The target is the core-binding (CB) domain-containing protein from Streptomyces rapamycinicus.

Target sequence: MGPGLALSVFVTALSEKWPVLERHERAAEWLQIGLDLGRAPRTIDAYARGLSEFLLACERDGIDPEGANRSHVASFVGELRTQLPLPVR

Starting nanobody binder, numbered sequentially: QVQLVESGGGLVQAGGSLRLSCAASGRTSSILAMGWFRQAPGKERESVAAIVWSSGTAHYADSVKGRFTISRDNSKNTVYLQMNSLKPEDTAVYYCAAADKNVDSIENLFTYWGQGTQVTVSS

Co-folded model of the target and the binder:
């Protein structure tokens, strides 16, 4: 059984869950490369969540995510993960 | 965890129609899509159609585009496959399957499977 239909279904579901990725081509491309290299779908979904939260914050604050250096992006994503509201209910 | 129950298979003449149904029950919260696969004797199982559960977006194999329509009823956790203009080549056991987002590889995305229902198209 080939992965073609499964891949199409997953990509469609991912895009619908995280629509900001459609507005940020390089982020979507990075996730697609991960899928093509065989990263687990659940891992790709977790990465998509983190990227989407970061990109939505950039859009709100008027920051160009493609212009940010890697340390700014890594710092922001790390801060969000440590401040995720899962322990805050 | 998820149980899938198919119905609607049978014998039909070429050019005819059949409608398959598949009801899902159990822990369905992780299901991102449902679909249909088929296996003819001596052949590998192949994908037929799938529908993304949240949106109803449908995907089809090229061999069935324009003849088969997949649809869903969210209130009944049920997916349907309307098969029109049936050909002898469509003869197979048809399996309902559900895709789970919590898997380690895309090849295993469709985790849950029904028992299969026979579709036989006579010439």
């Amino acid at each position: 059984m080939g992965p073609g239909l499964a891949l199409s279904v997953f990509v469609t579901a991912l895009s619908e869950k995280w629509p900001v990725l459609e507005r940020h081509e390089r982020a979507a491309e990075w996730l697609q490369i991960g899928l093509d290299l065989g990263r687990a779908p659940r891992t790709i979904d977790a990465y998509a969540r983190g990227l989407s939260e970061f990109l939505l914050a950039c859009e709100r604050d008027g920051i160009d995510p493609e212009g940010a250096n890697r340390s700014h992006v890594a710092s922001f994503v790390g801060e969000l993960r440590t401040q995720l509201p899962l322990p805050v209910r | 965890q998820v149980q899938l129950v198919e119905s609607g298979g049978g014998l039909v003449q070429a050019g005819g129609s059949l409608r398959l149904s598949c009801a899902a029950s159990g822990r369905t919260s992780s299901i991102l899509a449902m679909g249909w696969f088929r296996q003819a004797p001596g052949k590998e199982r192949e994908s037929v159609a799938a529908i993304v559960w949240s949106s109803g977006t449908a995907h089809y194999a090229d061999s069935v585009k324009g003849r088969f329509t997949i649809s869903r009823d969210n209130s009944k956790n049920t997916v349907y496959l309307q098969m029109n203009s049936l050909k002898p080549e469509d003869t197979a056991v048809y399996y309902c399957a559900a895709a789970d987002k919590n898997v380690d590889s895309i090849e295993n995305l469709f985790t849950y499977w029904g028992q299969g229902t026979q579709v036989t198209v006579s010439s």

All structures and binding outcomes here are computed predictions, not measurements.

The binder's V52, in CDR2, rests against target V9, T12 and A13, while its CDR3 residue N102 grazes target R42. Is a variant with V to R at position 52 and N to Y at position 102 predicted to bind more strongly?

Prediction: No, it appears to bind far more weakly, with no reliable pose. Arginine may be too long and charged for that helix surface, though either replacement could be responsible.

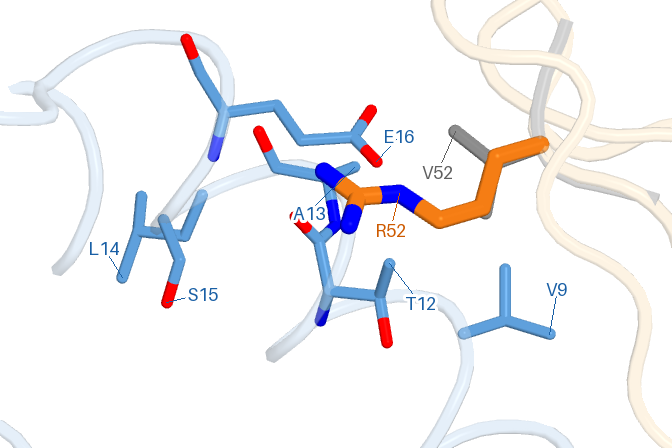
V to R at position 52 (old side chain gray, new orange), overlaid on the earlier pose near target V9, T12 and A13 (blue). Here and below, any dashes link polar atoms that lie close in one sampled model; the discussion ignores those that don't recur across predictions.

The binder's T57 (CDR2) touches target T12 and hydrogen-bonds to E16. In CDR3, L109 contacts target A6 and F10, and F110 contacts A6. Do T to I at position 57, L to F at position 109 and F to I at position 110 reduce binding?

Prediction: Yes, sharply, and no convincing complex emerges. Isoleucine cannot supply threonine's hydrogen bond, but the three effects are inseparable.

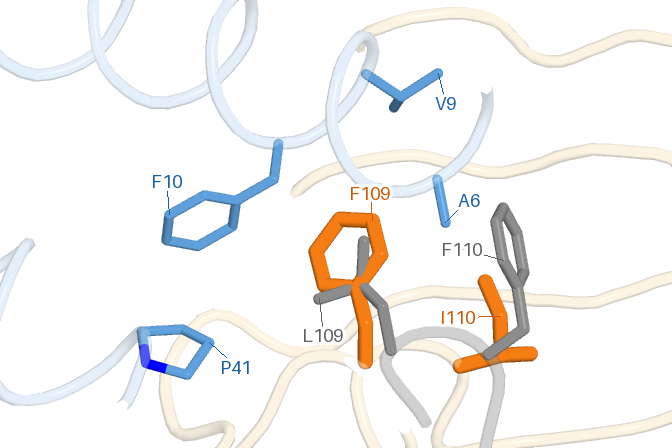
L to F at position 109 and F to I at position 110, near target A6, V9 and F10.

In CDR3, K101 sits near the like-charged target K17, and S105 brushes target P41. Do K to P at position 101 and S to T at position 105 leave affinity intact?

Prediction: No, affinity actually increases, and this becomes the baseline. Binder P101 and N102 gain backbone hydrogen bonds to target R42, binder L32 meets target F10 and A13, and T105 remains peripheral. Proline may help by removing repulsion and stiffening the loop.

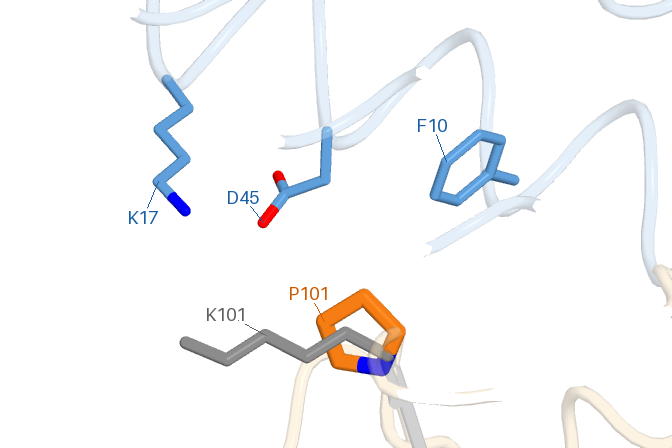
K to P at position 101, near target F10, K17 and D45.

The binder's L109 lies against target A6 and F10. Does L to I at position 109 strengthen, weaken or preserve binding?

Prediction: It weakens it, by this estimate. The same target residues stay in contact, so the cause is unclear; branching nearer the backbone may fit less comfortably.

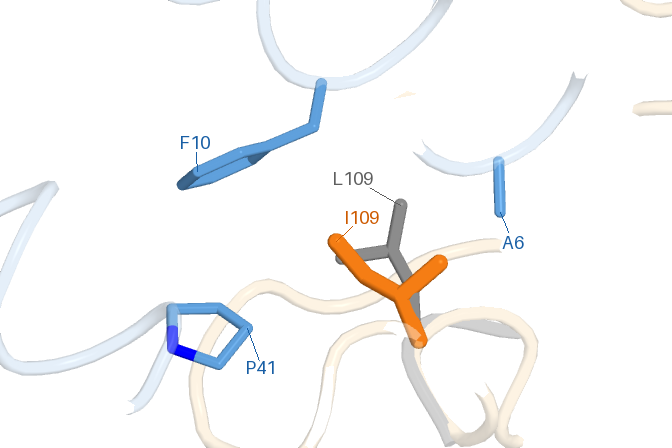
L to I at position 109, near target A6 and F10.

The binder's L32 (CDR1) touches target F10 and A13, L109 touches A6 and F10, and T111 (CDR3) has no lasting contact. Should we expect improvement from L to Y at position 32, L to F at position 109 and T to A at position 111?

Prediction: No, expect a decline. Yet Y32 adds contact with target K17 and a hydrogen bond to D45, and F109 reaches target V9. These gains leave the result unexplained.

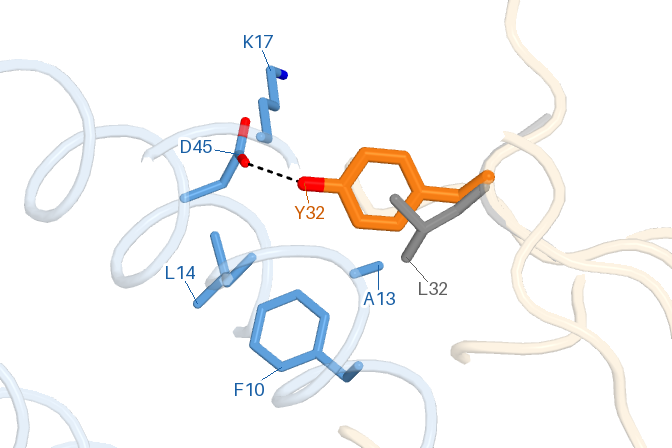
L to Y at position 32, near target F10, A13, K17 and D45.

The binder's S55, in CDR2, hydrogen-bonds to target E16. How would S to N at position 55 change the interaction?

Prediction: It would weaken it. N55 merely touches target E16, and binder T57 also loses its bond to that glutamate. The longer amide probably disrupts an arrangement suited to short hydroxyl side chains.

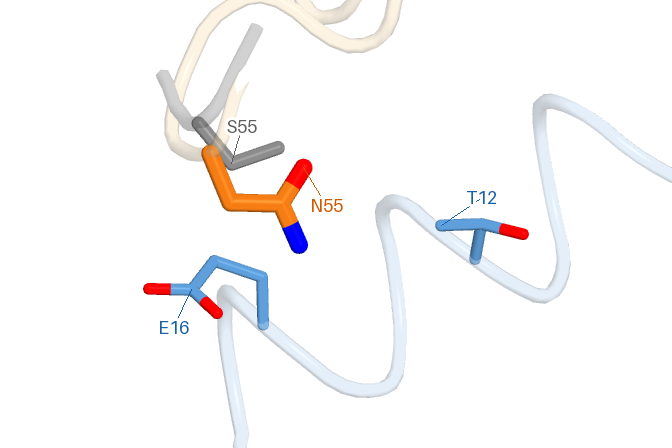
S to N at position 55, near target T12 and E16.

The binder's D104, in CDR3, forms a salt bridge with target R42. Is the variant with D to W at position 104 predicted to bind more strongly?

Prediction: No, it appears much weaker and finds no dependable pose. A bulky, neutral ring cannot replace the charge pairing, which likely anchors the loop.

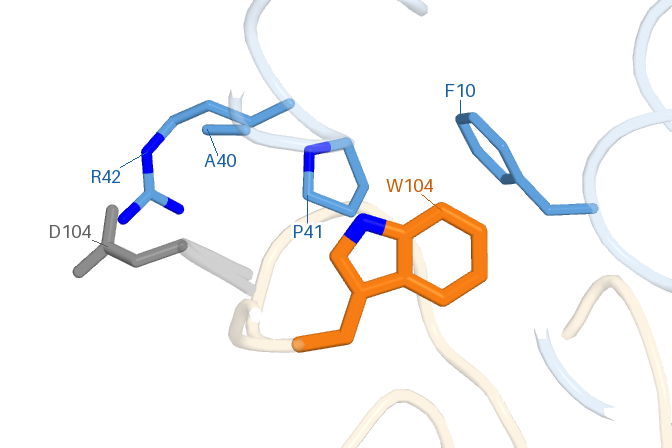
D to W at position 104, overlaid on the earlier pose near target P41 and R42.

The binder's T57 touches target T12 and bonds to E16, while P101 bonds backbone to backbone with target R42. Do T to I at position 57 and P to K at position 101 reduce binding?

Prediction: Yes, they reduce it. I57 keeps target T12 but loses the E16 bond, although binder S54 gains one. Binder K101 and N102 lose their backbone bonds to target R42. Either loop could account for the decline.

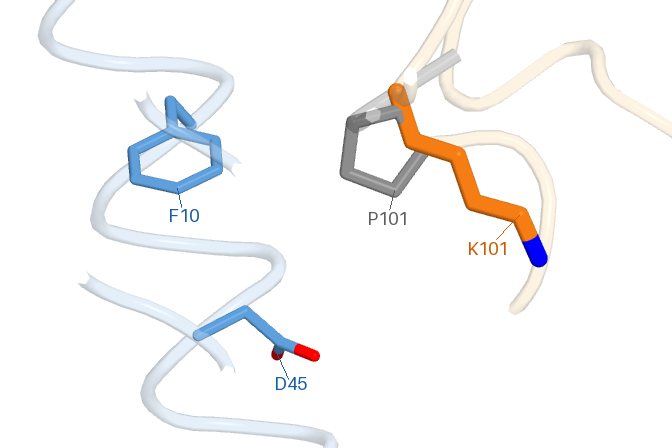
P to K at position 101, near target F10 and D45.

The baseline's L109 contacts target A6 and F10. Does L to M at position 109 leave affinity intact?

Prediction: No, affinity drops. M109 keeps both contacts, but binder V103 loses its backbone bond to target R42. Flexible methionine may support the loop less firmly.

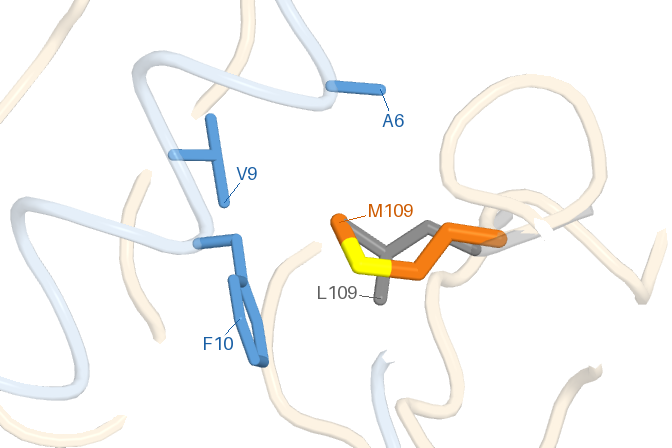
L to M at position 109, near target A6, V9 and F10.

The baseline's P101 shares a backbone hydrogen bond with target R42. Does P to K at position 101, alone, strengthen, weaken or preserve binding?

Prediction: It weakens it, by this estimate. K101 touches target D45 but again approaches the positive K17, and binder N102 loses its bonds to target R42. With T105 unchanged, this supports proline's role in the earlier gain.

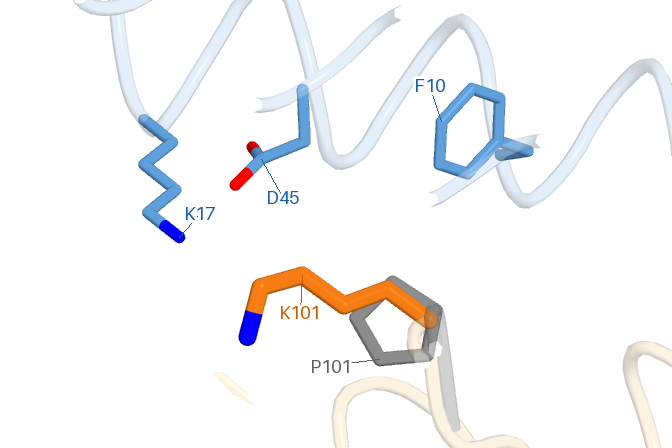
P to K at position 101, near target F10, K17 and D45.

The binder's V103, in CDR3, rests on target P41 and bonds to the R42 backbone. Should we expect improvement from V to F at position 103?

Prediction: No, expect a steep decline, without a trustworthy pose. The ring may crowd a stretch where the two backbones must approach closely.

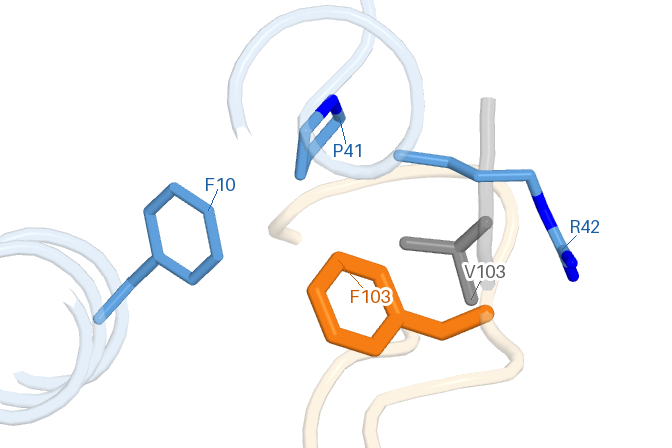
V to F at position 103, near target F10, P41 and R42.

The binder's L32 touches target F10 and A13, L109 touches A6 and F10, and A99 (CDR3) has no stable contact. How would L to Y at position 32, A to G at position 99 and L to F at position 109 change the interaction?

Prediction: They would strengthen it, giving a new baseline. Y32 hydrogen-bonds to target K17 and D45, F109 adds target V9, and G99 remains out of contact. The same aromatic pair fared worse with A111, so glycine may give the rings room, or T111 may be worth keeping.

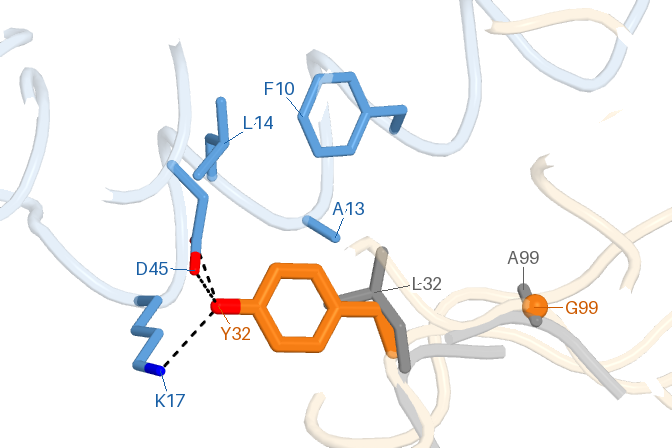
L to Y at position 32 and A to G at position 99, near target F10, K17 and D45.

The binder's I106, in CDR3, nestles among target A6, L7, F10 and P41. Is the variant with I to V at position 106 predicted to bind more strongly?

Prediction: No, it appears far weaker. V106 no longer reaches target F10 or P41, and binder F109 loses target V9. Removing a single carbon seems to leave this hydrophobic patch underfilled.

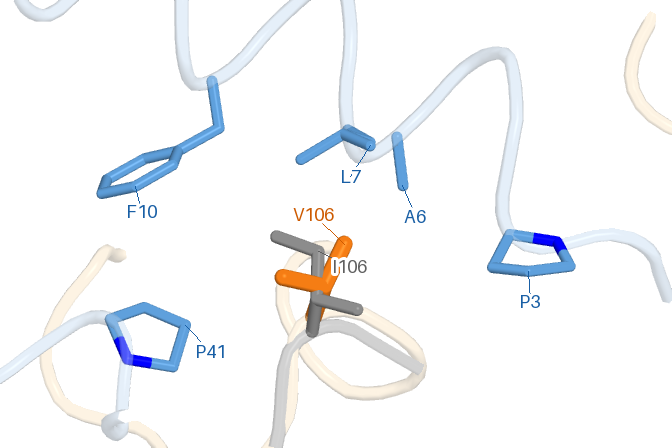
I to V at position 106, near target A6, L7, F10 and P41.

The binder's P101 touches target D45 and bonds to the R42 backbone. Does P to F at position 101 reduce binding?

Prediction: Yes, it reduces it. F101 keeps both interactions and adds target F10, A13, L14 and K17, but binder Y32 loses F10, A13 and its D45 bond. The rings probably compete for space.

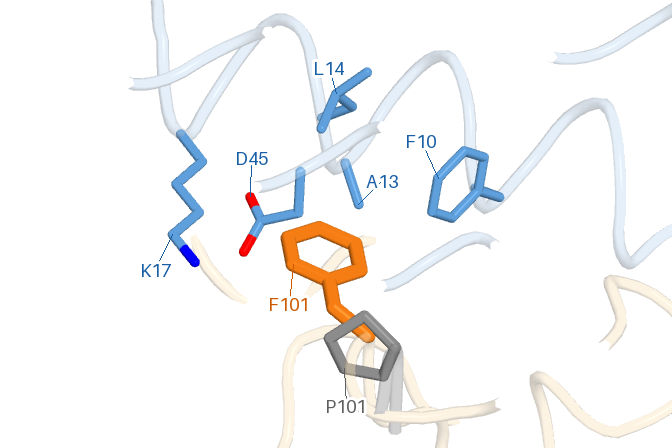
P to F at position 101, near target F10, A13, L14, K17 and D45.

The binder's V103 contacts target P41 and R42, T105 skims P41, and I106 meets A6, L7, F10 and P41. Do V to I at position 103, T to S at position 105 and I to V at position 106 leave affinity intact?

Prediction: No, affinity drops steeply, and the pose is uncertain. V106 was very costly alone and could explain this without the others.

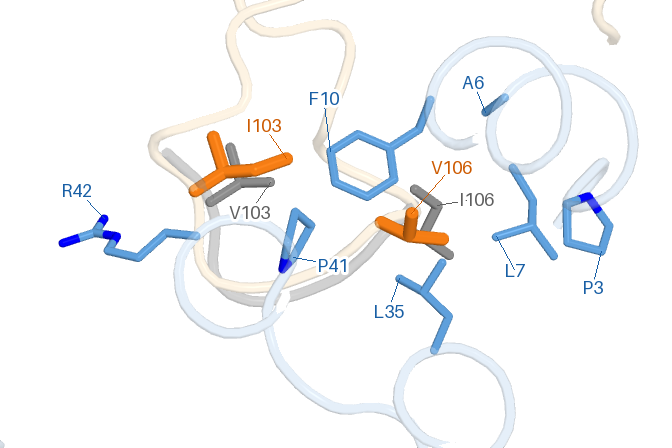
I to V at position 106 and V to I at position 103, near target F10, P41 and R42.

The binder's P101 engages target R42 and D45, and F110 covers target A6 and V9. Do P to Q at position 101 and F to I at position 110 strengthen, weaken or preserve binding?

Prediction: They weaken it greatly, by this estimate, leaving no credible pose. Losing proline's rigidity, the aromatic ring or both could be the cause.

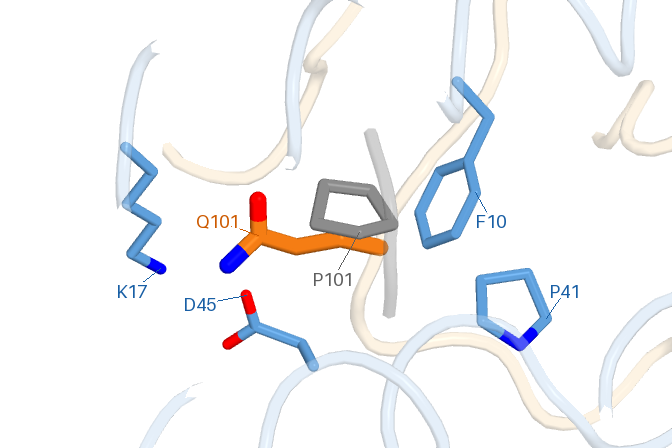
P to Q at position 101, near target F10, K17 and D45.

The binder's N108, in CDR3, makes no persistent target contact. Should we expect improvement from N to Q at position 108?

Prediction: Yes, improvement is expected, and the replacement is kept. Q108 also stays clear of the target, so contacts do not explain the gain.

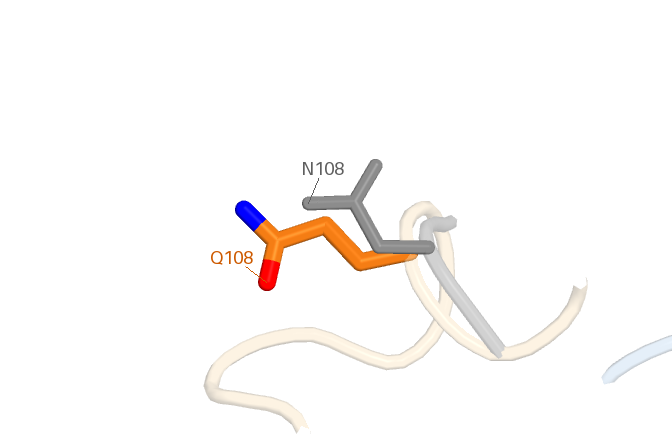
N to Q at position 108, with no target residue close enough to show.

This variant is the best overall, carrying Y32, G99, P101, T105, Q108 and F109. It is predicted to bind far better than the start, with moderate confidence in its interface.

Final sequence: QVQLVESGGGLVQAGGSLRLSCAASGRTSSIYAMGWFRQAPGKERESVAAIVWSSGTAHYADSVKGRFTISRDNSKNTVYLQMNSLKPEDTAVYYCAAGDPNVDTIEQFFTYWGQGTQVTVSS

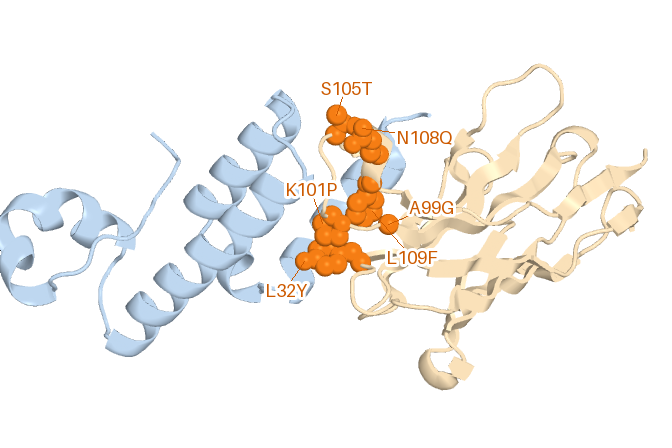
The final complex, with the target pale blue, the binder pale orange and the replaced side chains as orange spheres.

The predictions favor a binder that covers the target's hydrophobic A6, L7, V9 and F10 with isoleucine at position 106 and phenylalanines at 109 and 110. Beside target P41 and R42, they favor proline at 101, compact valine at 103 and negative charge at 104. Target E16 appears to suit the short hydroxyl side chains of binder S55 and T57. Tyrosine at 32 reaches target K17 and D45, though it and F109 help only in the trial that includes G99.

The predictions discourage shortening the binder's residue 106, placing lysine at 101 near target K17, swapping L109 for isoleucine or methionine, and adding bulky rings at 101, 103 or 104. Extra contacts offer little when they displace a neighbor's.